# Shaping a minibinder against a bacterial DUF4258 protein

Let's begin with a tryptophan. It sat in a short helix near the end of our target, a bacterial DUF4258 domain-containing protein, and its broad indole ring marked one side of the binding site. The rest of the site included a strand and a loop rich in prolines and acidic residues.

Here is the target sequence: MDRPNRFQLTNHASVVLRERDIPVEWVRRVLARPRIRLPDAEDPDLLHALAPIAEREDRVLRVVYNETIDPWRVVTAYFDRSWRGML

And here is the starting minibinder, 67 residues long: RSFTAREARRRAFDIQADNFRVVKAQRDSLSRSERRHILAVFKEVARRYPSPEMEALVQLLERELFQ

Backbone model:
């Protein structure tokens, strides 16, 4: 398993991870080995990394982040229902 | 760092070209439902970041997944 680049959470992302019971470990896992990466629809600096989380019945975690800066910056994360069962 | 519109289209294409390589390598392990969904995602990105190269990539993917 490759380690991702270093990243920081925005204040918003930190709140969201707590509210949604998403451990930072899962964010790290998805960023290290995404199944797919997608450009953000509006902000070309942002990417979406997606991968299933086995601990949550393979629900797909979507991590929205900026890799144009160092450290990377995670903006938000959530389970994406439209991808369920697709990865 | 901000991208111009042209740079944003090029970056989106480079990302999708990388995704195409990954999807092509795993083609035989994908169900028909997964293939349809993946193609739909590529088409959506191509709508948001249109270019002749991106359109050609979508056509190649469709051929790869459904020929």
């Amino acid at each position: 398993m490759d380690r991702p680049n270093r990243f920081q959470l925005t204040n918003h992302a930190s709140v969201v991870l707590r509210e949604r019971d998403i451990p930072v470990e899962w964010v790290r896992r998805v960023l290290a080995r995404p199944r797919i990466r997608l450009p953000d629809a509006e902000d070309p600096d942002l990417l979406h990394a997606l991968a299933p989380i086995a601990e949550r019945e393979d629900r797909v975690l979507r991590v929205v982040y900026n890799e144009t800066i160092d450290p990377w910056r995670v903006v938000t994360a959530y389970f994406d229902r439209s991808w369920r069962g697709m990865l | 760092r901000s991208f111009t519109a042209r740079e944003a289209r090029r970056r989106a294409f480079d990302i999708q070209a990388d995704n195409f390589r990954v999807v092509k390598a795993q083609r035989d392990s994908l169900s028909r439902s997964e293939r349809r969904h993946i193609l739909a995602v590529f088409k959506e990105v191509a709508r948001r970041y249109p270019s002749p190269e991106m359109e050609a990539l979508v056509q190649l993917l469709e051929r790869e997944l459904f020929q």

The structures were computed, and every effect on binding was judged from a model's assessment of the interface, with nothing measured. At the outset, the binder met the target through its first two helices and the adjoining loops. Each trial introduced one or two mutations into the best binder so far, which we'll call the working design.

## N to A at position 19

We start on the binder's first helix, where N19 rested against target I36 and hydrogen-bonded to the backbone of target R37. Changing it to alanine was predicted to be very harmful, and the model could no longer place the binder with confidence. Alanine has no amide, so the likely cost was a hydrogen bond that aligned the helix with the target's strand.

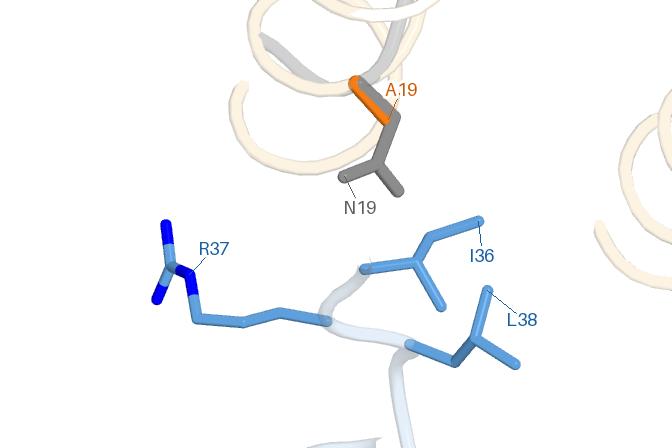
N to A at position 19, overlaid on the earlier pose, with the old side chain gray, the new one orange, and target I36, R37 and L38 blue. Here and below, any dashes link polar atoms that lie close in one sampled model; the text follows the consensus of the predictions, so the two can differ.

## I to W at position 15

One turn away, binder I15 nestled against target P39 and L47, and this trial made it tryptophan. The predicted effect was strongly negative, with no reliable pose. Both residues are hydrophobic, but the indole was probably too large for the space that isoleucine filled.

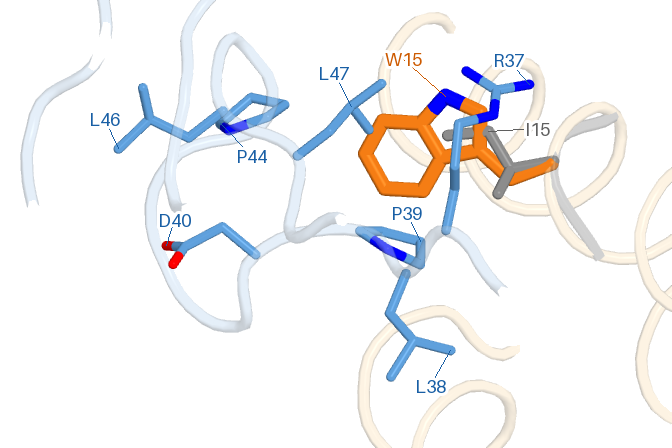
I to W at position 15, overlaid on the earlier pose, among target residues including P39, P44 and L47.

## N to A at position 19 and V to T at position 41

Here alanine again replaced binder N19, the partner of target I36 and R37, while threonine replaced V41, which touched target L38 and W83 from the second helix. Together they were predicted to be severely damaging, and the binder's placement became uncertain. A hydroxyl might suit that greasy patch poorly, but the alanine had already caused a large setback alone, so we couldn't judge the threonine.

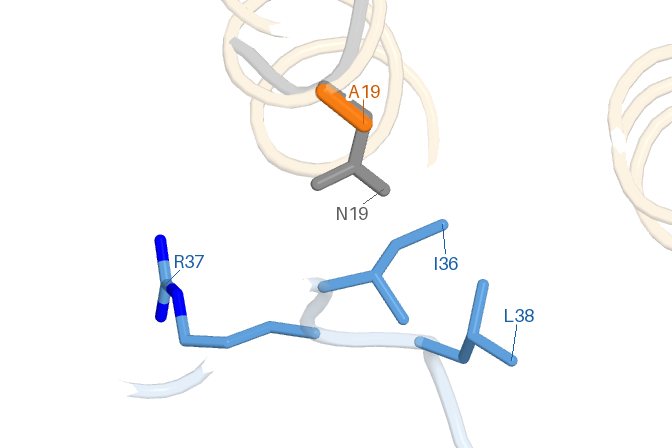
N to A at position 19 in the double mutant, overlaid on the earlier pose beside target I36, R37 and L38.

## I to E at position 15 and E to R at position 34

This trial put glutamate in place of binder I15, beside target P39 and L47, and arginine in place of E34, which leaned on target M86 from the second helix. The pair was predicted to be very harmful, and no dependable complex emerged. Burying a carboxylate against nonpolar side chains was a plausible cause, although neither mutation was tried separately.

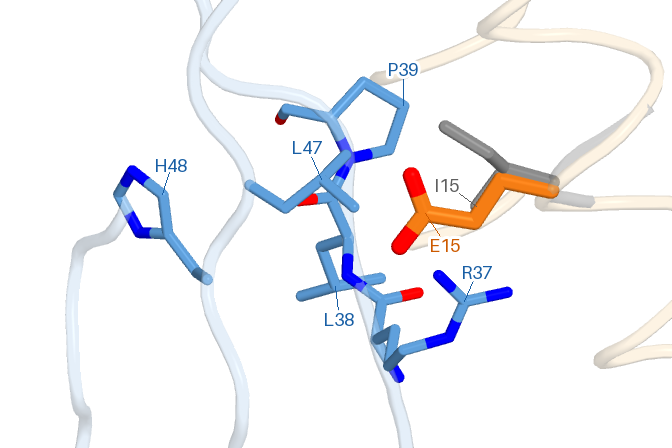
I to E at position 15, overlaid on the earlier pose, near target residues including L38, P39 and L47.

## I to R at position 15

What about a positive charge where binder I15 met target P39 and L47? Arginine was predicted to be highly damaging, again leaving the pose unresolved. Taken with tryptophan and glutamate, it suggested that this spot called for a side chain both nonpolar and modest in size.

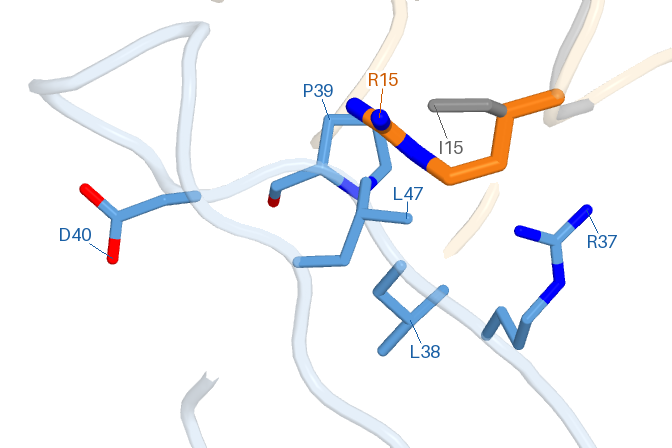
I to R at position 15, overlaid on the earlier pose, near target residues including R37, P39 and L47.

## R to E at position 11 and Y to G at position 49

Binder R11, on the first helix, only grazed target P44, D45, L47, E67 and T68, while binder Y49, in a loop, hydrogen-bonded to the backbone of target D40. With glutamate and glycine in their respective places, the predicted effect was negative. The model found no convincing arrangement. Glutamate may have been repelled by its acidic neighbors, and glycine removed the tyrosine side chain while probably loosening the loop. Either could have mattered, and the starting sequence remained our working design.

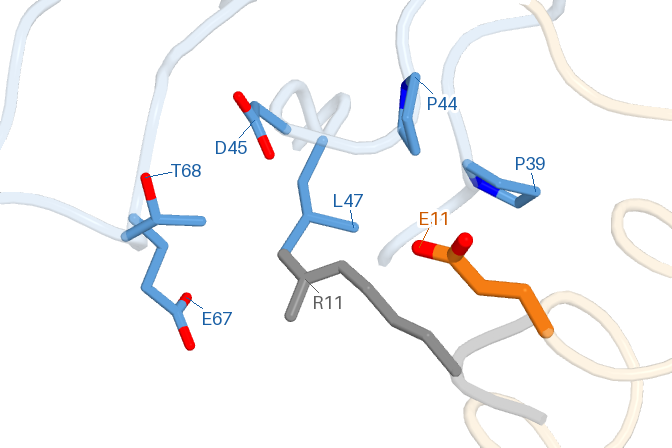
R to E at position 11, with target residues including P44, D45, E67 and T68.

## H to F at position 37

Now we return to the tryptophan. On the binder's second helix, H37 lay against target S82, W83 and M86, and it became phenylalanine. This mutation was predicted to be very helpful, and it entered the working design. The new ring touched the same residues, so the gain probably came from better-matched chemistry. Histidine carries polar nitrogens that are costly to shield from water, whereas a phenyl ring sits comfortably against tryptophan and methionine.

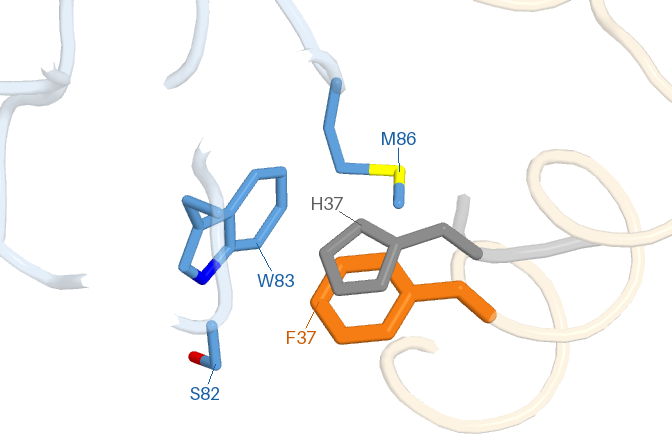
H to F at position 37, with target S82, W83 and M86.

## V to A at position 22

Binder V22, on the first helix, just brushed target R35. Trimming it to alanine was predicted to be advantageous, so A22 was carried forward alongside F37. The alanine made no lasting contact with the target, which left the reason uncertain. It may have helped because alanine favors a helix more than the branched valine does.

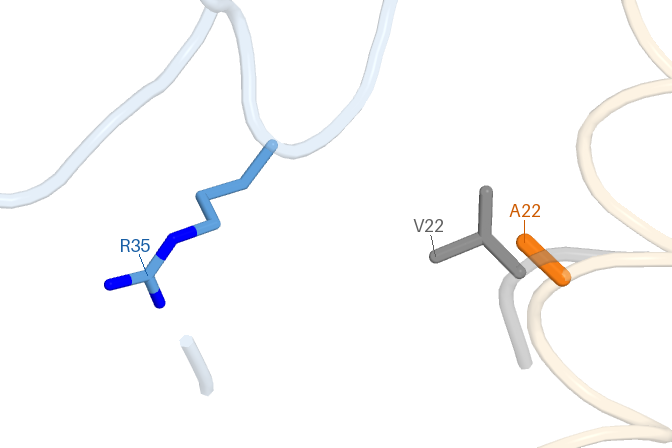
V to A at position 22, with target R35.

## L to V at position 61

Over on the binder's third helix, L61 had no persistent contact with the target. When it became valine, the predicted effect was strongly negative. Valine made no such contact either, so the interface offered no explanation. Perhaps the shorter, beta-branched side chain disturbed the binder's own fold.

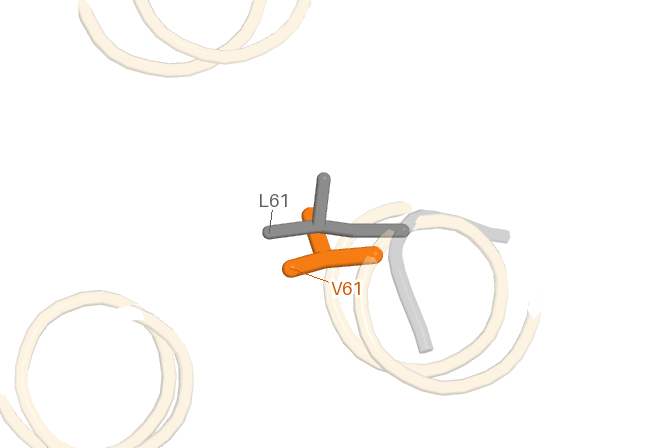
L to V at position 61, with no target residue near enough to show.

## R to S at position 11

In the working design as it now stood, binder R11 formed a salt bridge with target E67 and a hydrogen bond to the backbone of target P44. Serine in its place was predicted to be very damaging. It made no steady contact, and binder F3 lost its hold on target P44, D45 and T68. Binder R9 gained a salt bridge with target D45, while binder R10 came close to the like charge of target R37. Arginine's reach and charge seemed to help seat this whole end of the binder.

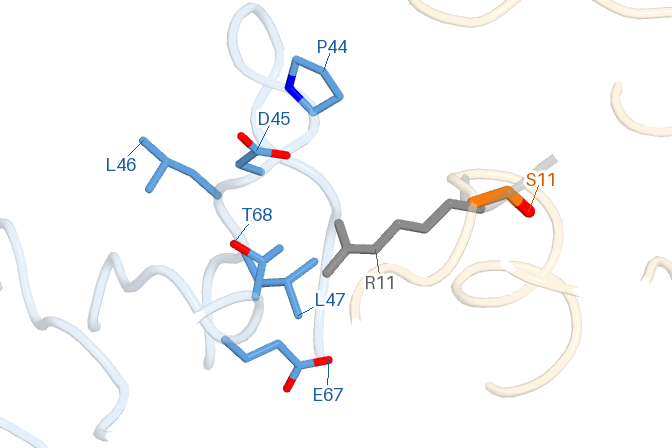
R to S at position 11, with target residues including P44, D45 and E67.

## F to Y at position 3

Binder F3, in the opening loop, lay across target P44, D45 and T68. A change to tyrosine was predicted to be tolerated, with about the same result as before, and the working design kept phenylalanine. Tyrosine touched the same residues, suggesting that the ring did the work and the hydroxyl added little.

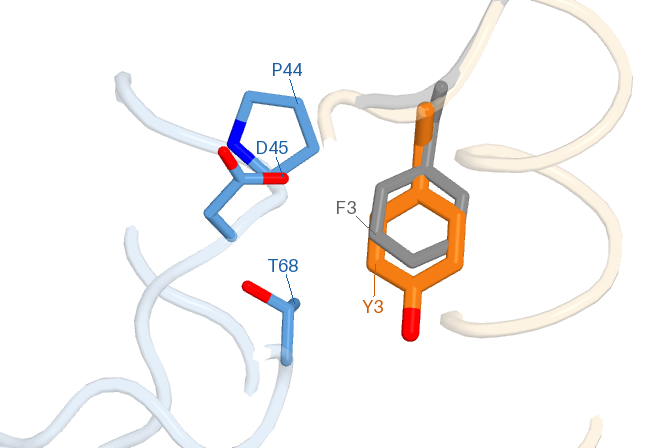
F to Y at position 3, with target P44, D45 and T68.

## A to Y at position 8

Next, tyrosine replaced the small A8, which sat against target P44 from the binder's first helix. That mutation was predicted to be very harmful. The tyrosine still touched P44 and even hydrogen-bonded to target D45, and binder I15 picked up contact with target R37. But binder F3 came away from target P44 and D45, and binder A12 from target P39. The larger ring apparently bought its hydrogen bond at the expense of the surrounding fit.

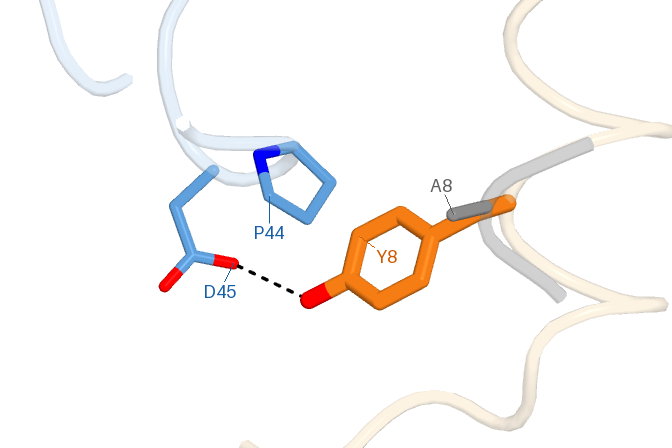
A to Y at position 8, with target P44 and D45.

## R to I at position 11

This time isoleucine stood in for binder R11, the partner of target E67 and the P44 backbone. The predicted effect was sharply negative, and the binder had no trustworthy placement. Like serine, isoleucine lacks the length and charge for that salt bridge, and its hydrophobic surface evidently did not compensate.

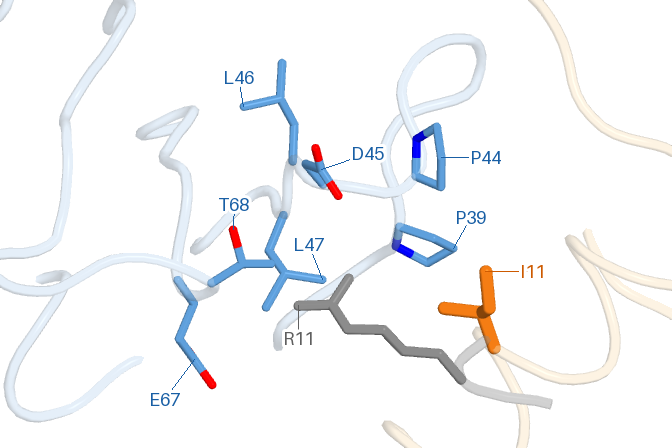
R to I at position 11, with target residues including P44, L47 and E67.

## F to R at position 3

Suppose binder F3, resting on target P44, D45 and T68, became arginine. That exchange was predicted to be severely damaging. Despite the acidic residues in this region, the arginine found no stable partner, and binder R11 lost its salt bridge with target E67. Since tyrosine had been tolerated, a flat aromatic face was probably what this position needed.

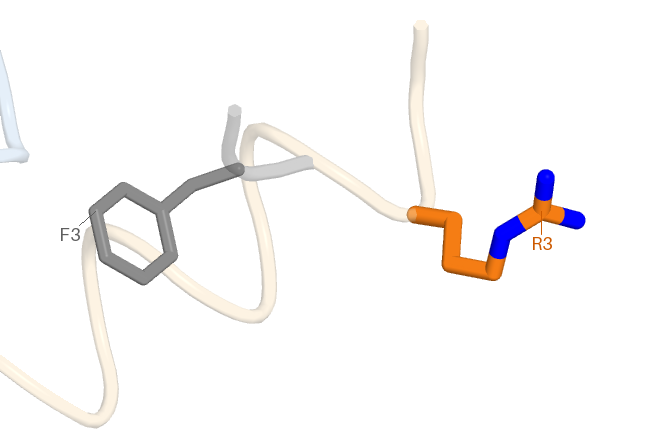
F to R at position 3, with the old binder overlaid on the new pose and no target residue near enough to show.

## R to E at position 36 and P to A at position 52

Neither R36, on the binder's second helix, nor P52, on its third, consistently touched the target. Changing them to glutamate and alanine, respectively, was predicted to be helpful, and both joined the working design. The new residues made no steady target contact, and binder F3 lost touch with target D45, so the contacts didn't explain the gain. A better internal charge balance or a steadier third helix was possible, but neither mutation could be credited alone.

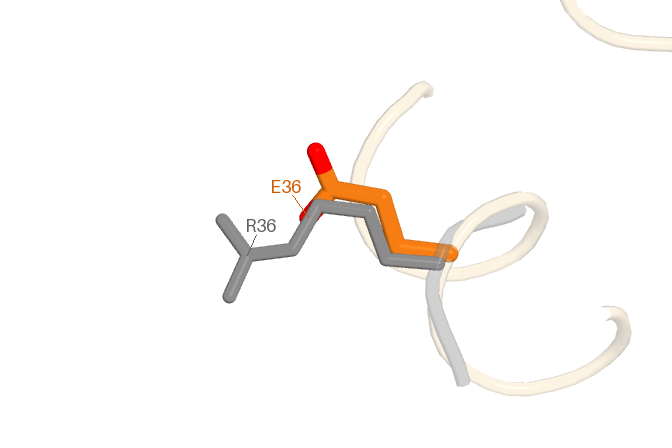
R to E at position 36, with no target residue close enough to draw.

## F to L at position 37

Leucine then replaced binder F37, whose ring met target S82, W83 and M86. The predicted effect was heavily negative. Leucine reached the same residues, and binder R48 even gained hydrogen bonds to the backbone of target A41 and E42, so a loss of partners wasn't the explanation. Histidine had offered a ring and leucine offered hydrophobicity, but this patch seemed to prefer both together.

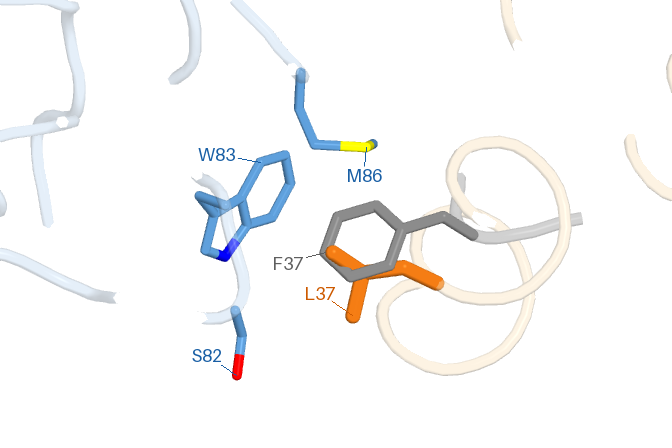
F to L at position 37, with target S82, W83 and M86.

## R to H at position 11 and N to I at position 19

Binder R11, paired with target E67, became histidine, while binder N19, which touched target I36 and hydrogen-bonded to the R37 backbone, became isoleucine. The combination was predicted to be very harmful. The binder adopted a different pose in which neither new residue held on to the target. Removing polar anchors from both parts of the first helix likely let it move, though their shares couldn't be separated.

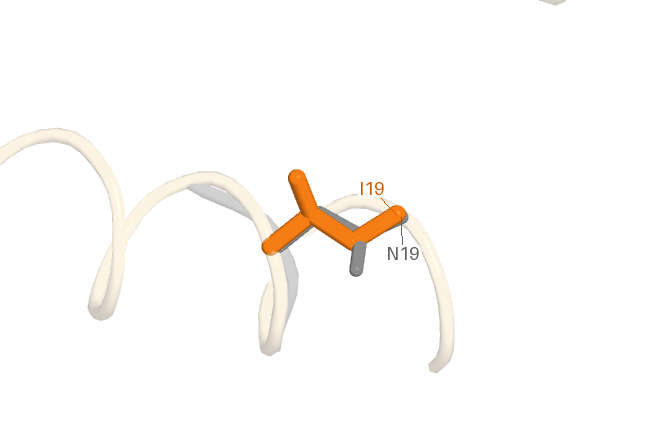
N to I at position 19, with the old binder overlaid on the new pose and no target residue close enough to draw.

## What this target wants from a binder

The best design overall carried H to F at position 37, V to A at position 22, R to E at position 36 and P to A at position 52. Their combined predicted effect was strongly positive relative to the start, and the interface was modelled with confidence.

Here is its sequence: RSFTAREARRRAFDIQADNFRAVKAQRDSLSRSEREFILAVFKEVARRYPSAEMEALVQLLERELFQ

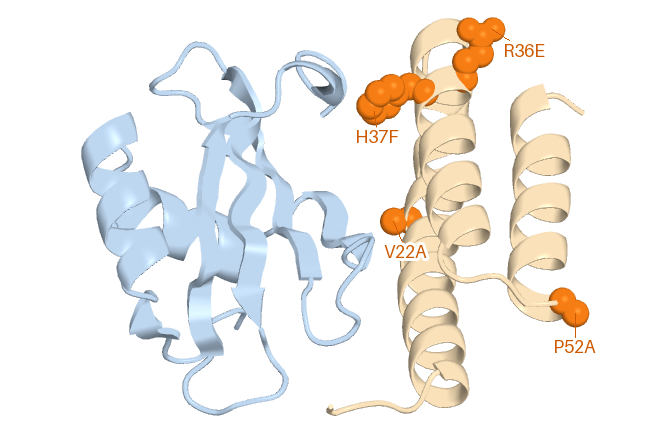
The whole final complex, with the target pale blue, the binder pale orange and the side chains that differ from the start as orange spheres.

So what should we take away? The predictions favored a nonpolar aromatic ring at binder position 37, facing target S82, W83 and M86, with binder V41 alongside on target L38 and W83. Around target P39, they favored a compact hydrophobic residue at position 15, accompanied in the best design by binder A12, V45 and Y49. Beside target P44, they favored an aromatic ring at position 3 and a small residue at position 8. The preferred polar anchors were asparagine at position 19, for the backbone of target R37, and arginine at position 11, for target E67.

Away from the main contacts, the predictions favored alanine at position 22, leucine at position 61 and the pairing of E36 with A52. They argued against large rings at positions 8 and 15, charge at positions 3 and 15, giving up the ring at position 37, and removing either polar anchor.